Client: The target is the bacteriophage HK97-gp10 tail component: MTDCAKVFETALAAGNAALEAAKPTPMTVVGGGERYFVSEGACGFAWVAFKGNTKFGRWAKKVGVARAAYPTGMQYWVSQGGQSVDRKEAFARAFAAVLNSNGIEAYANYRMD

The starting antibody Fv is: VH: EVKLHQSGAELVNPGASVKISCKAPGYDFTSDFIEWVKQRPGHGLEWIGEIDTENGDTNYNEKFKDKATFTADTSSNTAYMQLSSLTSDDSAVYYCAKGPYRYWGQGTTVTVSS VL: DIELTQSPSSMYASLGERVTITCKASQDVVNLFNWFQQKPGKSPKTLIYHANKLADGVPSRFSGSGSGQDYSLIISSLEFEDMGIYYCLQGFIEPLTFGGGTKLELK

Folding the sequences together gives this model.
Amino acid sequence: MTDCAKVFETALAAGNAALEAAKPTPMTVVGGGERYFVSEGACGFAWVAFKGNTKFGRWAKKVGVARAAYPTGMQYWVSQGGQSVDRKEAFARAFAAVLNSNGIEAYANYRMD
Amino acid sequence: EVKLHQSGAELVNPGASVKISCKAPGYDFTSDFIEWVKQRPGHGLEWIGEIDTENGDTNYNEKFKDKATFTADTSSNTAYMQLSSLTSDDSAVYYCAKGPYRYWGQGTTVTVSS
Amino acid sequence: DIELTQSPSSMYASLGERVTITCKASQDVVNLFNWFQQKPGKSPKTLIYHANKLADGVPSRFSGSGSGQDYSLIISSLEFEDMGIYYCLQGFIEPLTFGGGTKLELK
Repeated sequence: MTDCAKVFETALAAGNAALEAAKPTPMTVVGGGERYFVSEGACGFAWVAFKGNTKFGRWAKKVGVARAAYPTGMQYWVSQGGQSVDRKEAFARAFAAVLNSNGIEAYANYRMD
Repeated sequence: EVKLHQSGAELVNPGASVKISCKAPGYDFTSDFIEWVKQRPGHGLEWIGEIDTENGDTNYNEKFKDKATFTADTSSNTAYMQLSSLTSDDSAVYYCAKGPYRYWGQGTTVTVSS
Repeated sequence: DIELTQSPSSMYASLGERVTITCKASQDVVNLFNWFQQKPGKSPKTLIYHANKLADGVPSRFSGSGSGQDYSLIISSLEFEDMGIYYCLQGFIEPLTFGGGTKLELK
């Protein structure tokens, strides 16, 4: 259990570093007859998926850092990065890379809003 | 509502063992861990450890690894903690808890006679 | 082990007063933090789990806040039934650890 907490902390640190280093693709939004430049790019969501029946998966569920996915598995939802999908994806990719480097099969996912 | 029912108070001799039970509703028994906690006046609350009721995996606080043994019986929806080689320092109220400490048992008082 | 420093150790407050109890962890516990109340002769009753989530059946005057190392339990308007001892708990790193408690008494 202590090993799972240390892996999670390392993954958070890597995710935050990638989020801060990310360079979102800028966009222009038209609303109310005006044009707005959005330097942070498109809005969206990102998450990291991993199996629930592993040591890490059971730990993550027990302590409450991840939510159950339908039909199976666990998801860590990226709350960092405001609404920027590009920043959230960068977080998720770095987070998942740390999990994979520790033998925890994990996949970064994102969806534009 | 989750309700945890613990076995009754125990008065035991030094050196003996005691086994405390904690019964949970059957619909909820394997859904998460059962936690065990010791409370003594002046010593606050201490985490003894936990058992995963789904697969029997245990984690012990190092302080209690030679004192406590956890088991679970899914057929009776009951978790157990056995305390061995009892001394006066083991006199305390022992609690079980579930749903990462959202639900607590009523407590079991263990008194080790002199 | 993660040390939890709970403050104050005891306090007096008046009915209707806003009460804040704090707990500081010796390191980041990523909001895996619970608050519970214990009345004399009774088992603990969980008020807040995961830093800010209200447990079932707990009055809405109770709330939790904080992140990282610093967490607070807030009673927005103290009622007579809120007397008792309040404890914090971190659930992130084994061994799980508890604060020393705060005895809350009415003036």

Consultant: Every structure and outcome here is a computed prediction, not a measurement.

Client: The first candidate has serine in place of LC Gly91, numbering sequentially along each chain, light (LC) or heavy (HC). What happens?

Consultant: The glycine only grazes target Val63. Predicted affinity falls, and the starting design remains the baseline. No reliable pose emerges, so it is only a guess that this loop needs glycine's small size or flexibility.

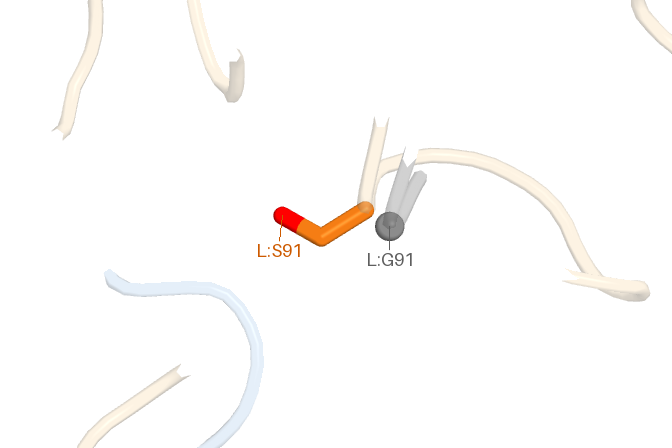
Serine in place of LC Gly91, with the old residue gray and the new orange; target residues, blue in close-ups, are too distant to be drawn. In every panel, a dashed line is a polar contact in that particular model; the text counts only contacts that most of the models share.

Client: What about aspartate in place of HC Phe33?

Consultant: The phenylalanine rests against target Lys62. This candidate is inferior by the score, and its placement on the target is uncertain. An acid near a lysine sounds attractive, but a ring lying along the lysine's hydrocarbon stem may be worth more.

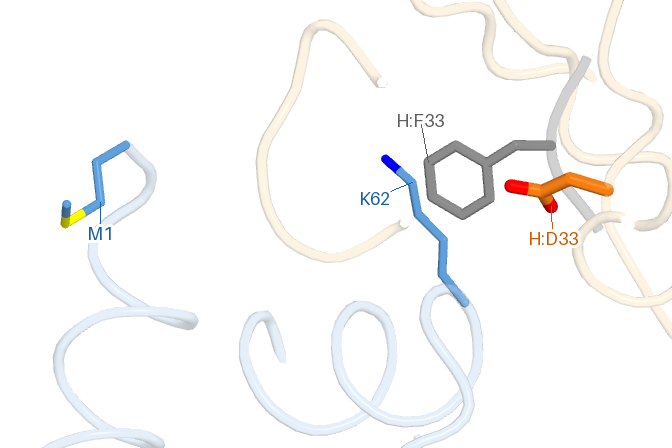
Aspartate in place of HC Phe33, with target Met1 and Lys62.

Client: And isoleucine in place of LC Glu94?

Consultant: The glutamate touches target Met1 and forms a salt bridge with Lys62. Computed binding is about level, so the baseline stays. Isoleucine makes no lasting contact, while target Arg58 trades its salt bridge with HC Asp57 for one with HC Glu54 and gains a hydrogen bond to the HC Thr30 backbone. Those gains may offset the loss.

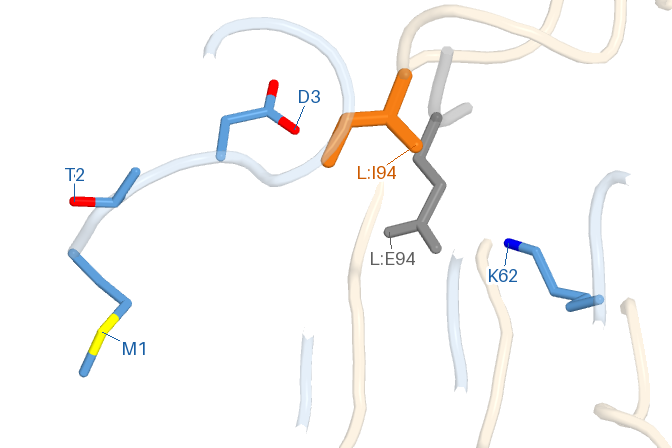
Isoleucine in place of LC Glu94, with target Met1, Thr2, Asp3 and Lys62.

Client: How does alanine in place of LC Phe92 fare?

Consultant: That ring lies against target Ala5, Glu9 and Trp59, spanning two helices. The substitution is predicted to be harmful and leaves no dependable pose. A methyl group is probably too small to cover the same surface.

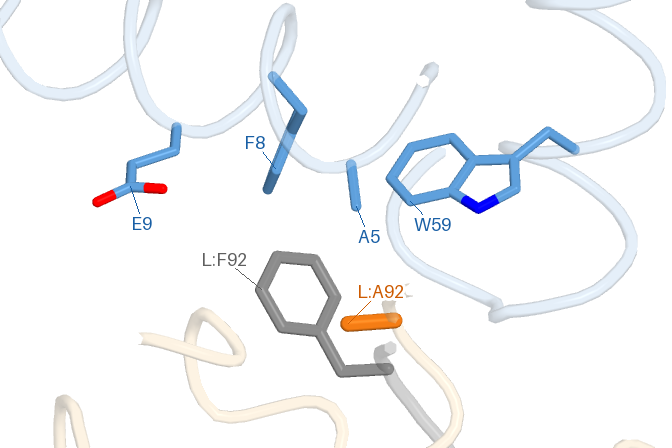
Alanine in place of LC Phe92, with target Ala5, Phe8, Glu9 and Trp59.

Client: What does proline in place of HC Gly99 do?

Consultant: This CDR-H3 glycine has no consistent contact with the target. Predicted affinity rises sharply, and the candidate becomes the baseline. Proline presses against target Lys62, and HC Glu54 takes over from HC Asp57 in pairing with target Arg58. The ring plausibly adds nonpolar surface while stiffening the loop in a useful shape.

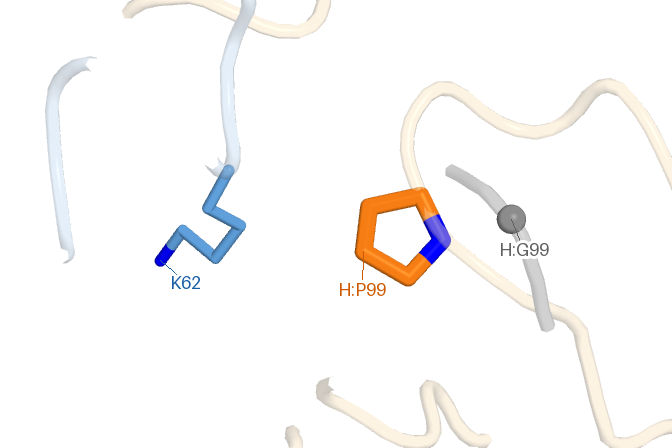
Proline in place of HC Gly99, with target Lys62.

Client: Then methionine in place of HC Asp52?

Consultant: The aspartate, in CDR-H2, sits against target Arg58 and forms a salt bridge with it. Computed binding goes down. Methionine still touches the arginine but cannot pair with its charge, HC Glu54 loses its bridge too, and HC Phe33 leaves target Met1. Charge seems to matter here beyond simple contact.

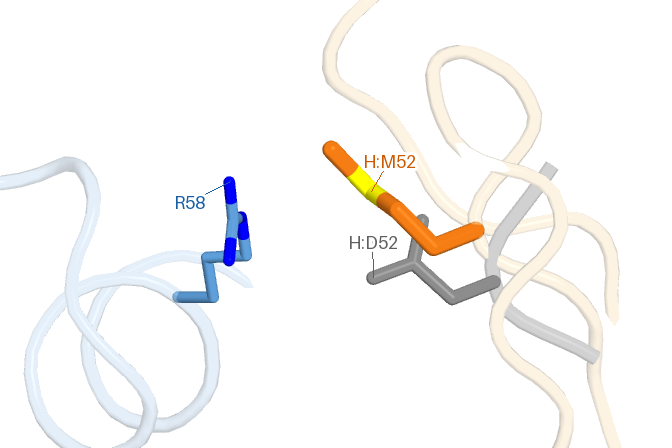
Methionine in place of HC Asp52, with target Arg58.

Client: What comes of lysine in place of HC Tyr101?

Consultant: The tyrosine, in CDR-H3, makes no sustained contact with the target. This candidate is superior by the score, so lysine joins HC Pro99 in the baseline. The lysine has no regular partner either, but neighboring HC Pro100 now meets target Val63 and Gly64. The benefit may be indirect, through how the loop sits.

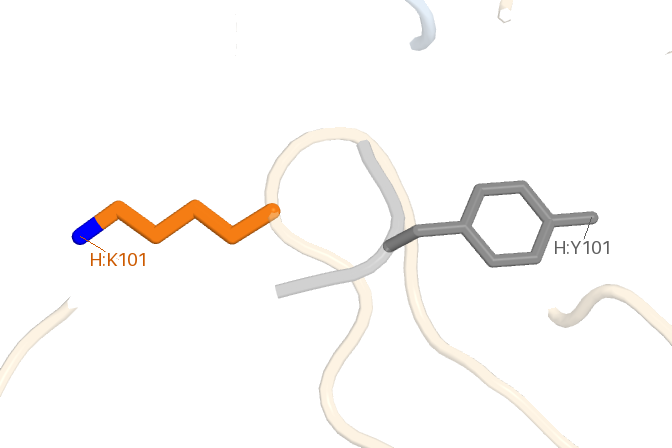
Lysine in place of HC Tyr101, with the old binder laid onto the new pose and no target residue near enough to draw.

Client: How about leucine in place of LC Ile93?

Consultant: The isoleucine just brushes target Ala5. The substitution is predicted to be harmless, but brings no gain and is not kept. Leucine reaches target Thr2 and Lys6, while LC Phe92 loses target Trp59, so the changes may cancel.

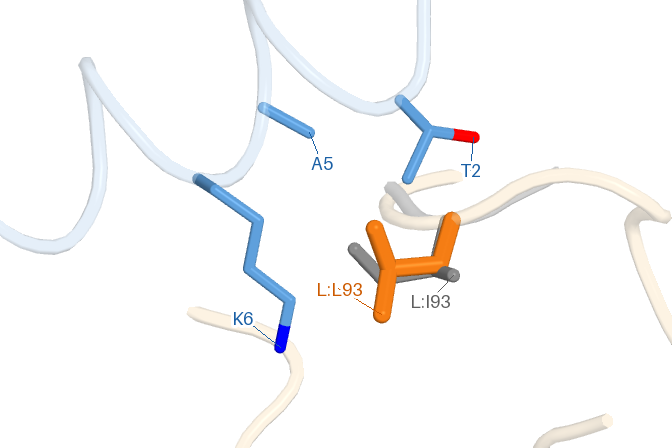
Leucine in place of LC Ile93, with target Thr2, Ala5 and Lys6.

Client: And glutamine in place of HC Ser31?

Consultant: This CDR-H1 serine skims target Arg58 and Lys61. Predicted affinity holds about steady, and the baseline is unchanged. Despite its length, glutamine only grazes Lys61, suggesting a peripheral position.

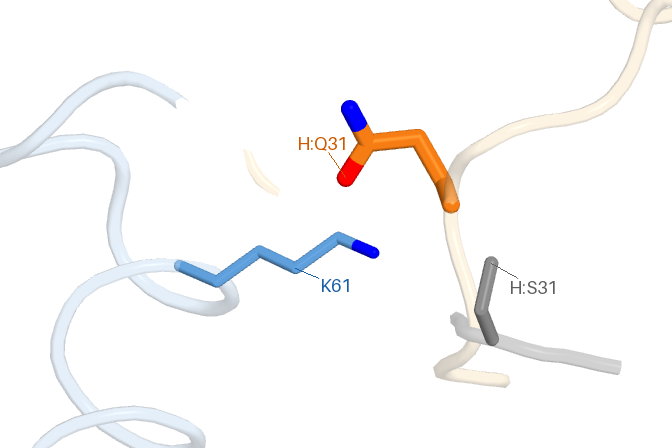
Glutamine in place of HC Ser31, with target Lys61 and the old binder laid onto the new pose.

Client: What happens with leucine in place of HC Phe33?

Consultant: In the present baseline, the ring contacts target Met1, Arg58 and Lys62. Computed binding goes down steeply, and the complex has no trustworthy pose. Leucine is also hydrophobic, so that property alone appears insufficient without the broad, flat ring.

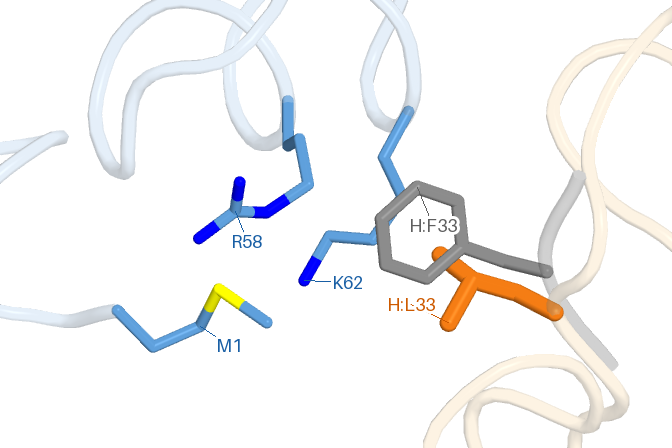
Leucine in place of HC Phe33, with target Met1, Arg58 and Lys62.

Client: And leucine in place of HC Pro99?

Consultant: The proline leans on target Lys62. This candidate is far inferior by the score. Leucine hardly reaches the lysine, HC Pro100 loses target Val63 and Gly64, and HC Phe33 loses target Arg58. With both glycine and leucine well behind, proline's compact shape and constrained backbone are the likely advantage.

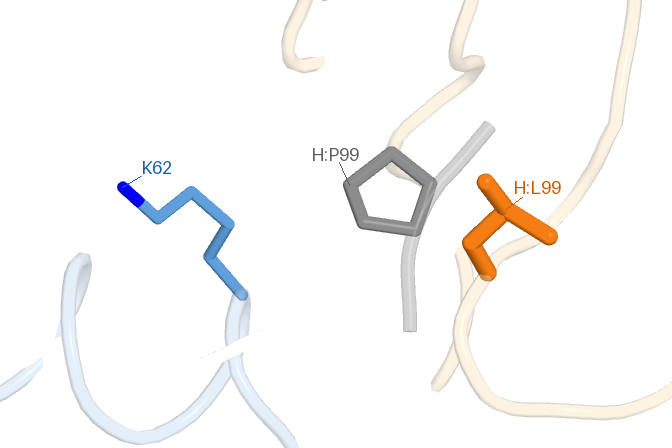
Leucine in place of HC Pro99, with target Lys62.

Client: What about glutamate in place of HC Asp32?

Consultant: The aspartate has only a glancing contact with target Arg58. The two designs are about equal by the score, and aspartate stays. Glutamate keeps the charge and the same faint contact, so its extra length seems to add nothing.

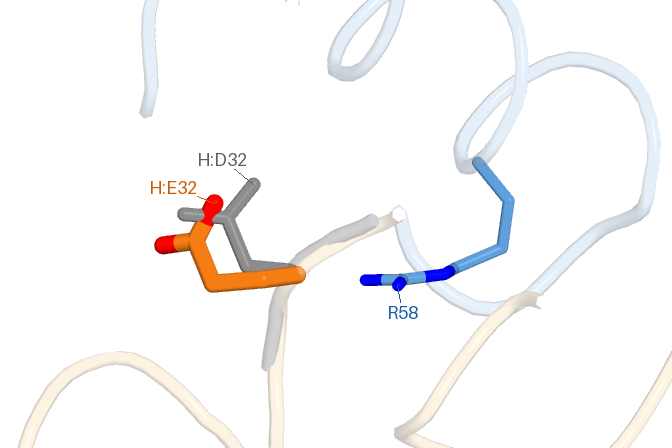
Glutamate in place of HC Asp32, with target Arg58.

Client: How does tyrosine in place of HC Phe33 compare?

Consultant: Again, the phenylalanine touches target Met1, Arg58 and Lys62. Predicted affinity is essentially unchanged, and phenylalanine is retained. Tyrosine keeps only Lys62, HC Glu54 loses its salt bridge, and LC His50 loses target Val63 and Gly64. The contacts don't explain the even result, though keeping an aromatic ring may be what counts.

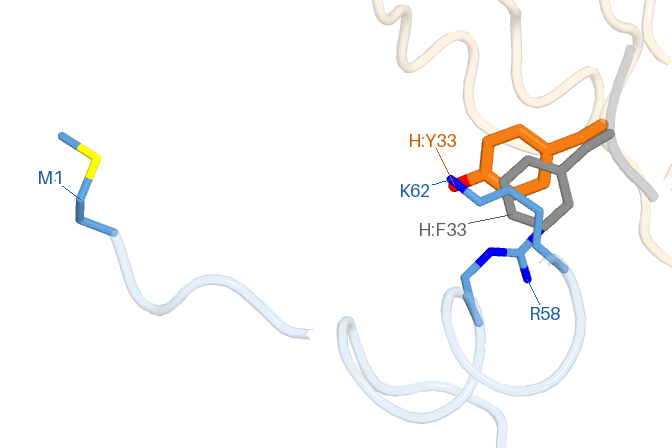
Tyrosine in place of HC Phe33, with target Met1, Arg58 and Lys62.

Client: And isoleucine in place of HC Phe33?

Consultant: The ring starts with those same three target partners. This substitution is predicted to be very harmful. Isoleucine touches only Lys62, and HC Glu54 no longer lies against target Arg58. Tyrosine also keeps just Lys62, so the difference probably lies in shape, with a branched chain fitting less well than a flat ring.

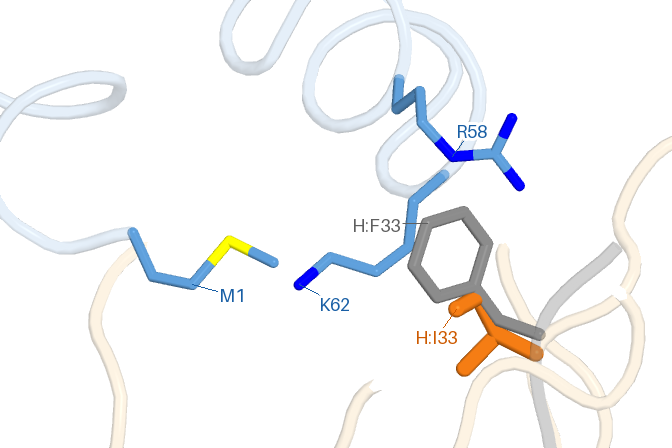
Isoleucine in place of HC Phe33, with target Met1, Arg58 and Lys62.

Client: What does glutamate in place of LC Leu32 do?

Consultant: This CDR-L1 leucine nestles against target Val63 and Val65. Predicted affinity falls a long way, with no convincing pose to inspect. A carboxylate would probably pay heavily for shedding water beside two valines, whose side chains offer no polar partner.

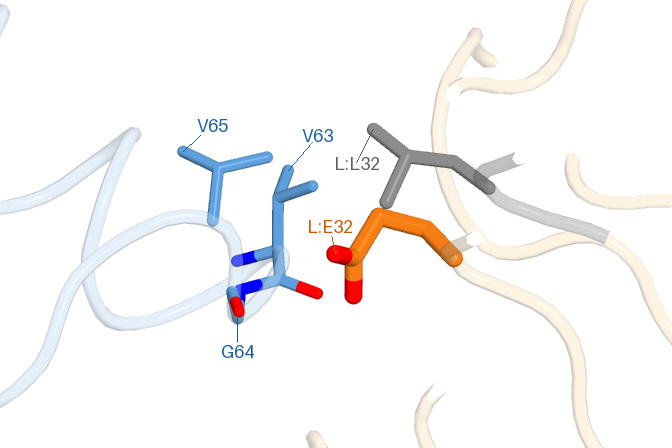
Glutamate in place of LC Leu32, with target Val63, Gly64 and Val65.

Client: How about tyrosine in place of LC Val30?

Consultant: The valine contacts target Leu12. Computed binding stays about the same, so the baseline keeps valine. Tyrosine preserves that contact and also lies against target Glu9, forming a hydrogen bond to it. That bond may merely replace ones both groups would make with water.

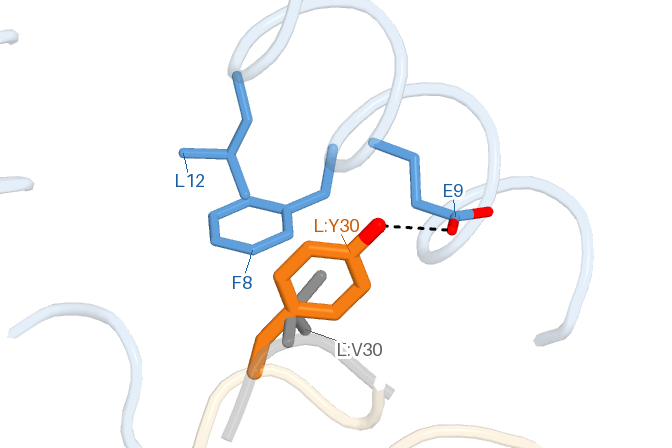
Tyrosine in place of LC Val30, with target Phe8, Glu9 and Leu12.

Client: And tyrosine in place of HC Asp32?

Consultant: The aspartate lightly brushes target Arg58. The candidate is inferior by the score. Tyrosine only skims target Arg58 and Lys61, although the HC Thr30 backbone gains a hydrogen bond to that arginine. These contacts don't account for the drop, but since glutamate is tolerated, negative charge near this basic patch may help.

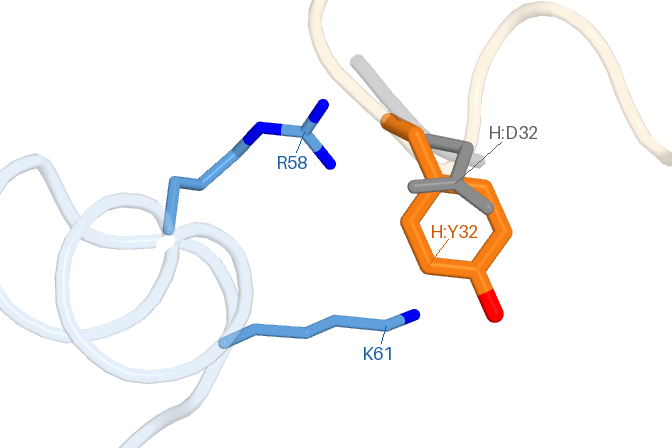
Tyrosine in place of HC Asp32, with target Arg58 and Lys61.

Client: Which design comes out best overall?

Consultant: The one with proline in place of HC Gly99 and lysine in place of HC Tyr101. It is far superior to the start by the score, and its interface is predicted with confidence.

Its sequence is: VH: EVKLHQSGAELVNPGASVKISCKAPGYDFTSDFIEWVKQRPGHGLEWIGEIDTENGDTNYNEKFKDKATFTADTSSNTAYMQLSSLTSDDSAVYYCAKPPKRYWGQGTTVTVSS VL: DIELTQSPSSMYASLGERVTITCKASQDVVNLFNWFQQKPGKSPKTLIYHANKLADGVPSRFSGSGSGQDYSLIISSLEFEDMGIYYCLQGFIEPLTFGGGTKLELK

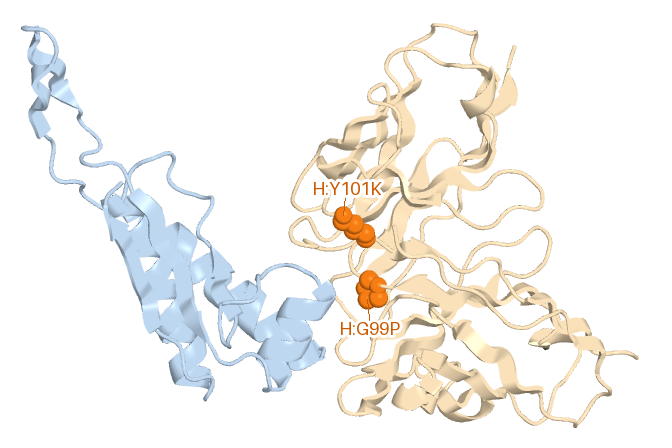
The whole final complex, with the target pale blue, the binder pale orange, and the HC Pro99 and HC Lys101 side chains as orange spheres.

Client: So what does this target want from a binder?

Consultant: Around target Arg58 and Lys62, the predictions favor acids for the charged tips and rings for the hydrocarbon stems. HC Asp52 and HC Glu54 pair with the arginine, while HC Glu50 and LC Glu94 pair with the lysine, though LC Glu94 appears replaceable in the starting design. HC position 33 does best with phenylalanine or tyrosine, and HC position 99 with proline. Lysine is preferred to tyrosine at HC position 101, perhaps because it helps HC Pro100 settle onto the target, and an acid is preferred at HC position 32.

On the light chain, they favor nonpolar coverage, with LC Leu32 against target Val63 and Val65, and LC Phe92 across target Ala5, Glu9 and Trp59. LC Gly91 is best left as glycine.

They argue against an aliphatic or acidic residue at HC position 33, glycine or leucine at HC position 99, removing the charge of HC Asp52, putting an acid at LC position 32, or shrinking LC Phe92. Extra contacts at LC positions 30 and 93 leave predicted affinity about where it is, so the fit around target Arg58 through Val65 looks like the better place to concentrate.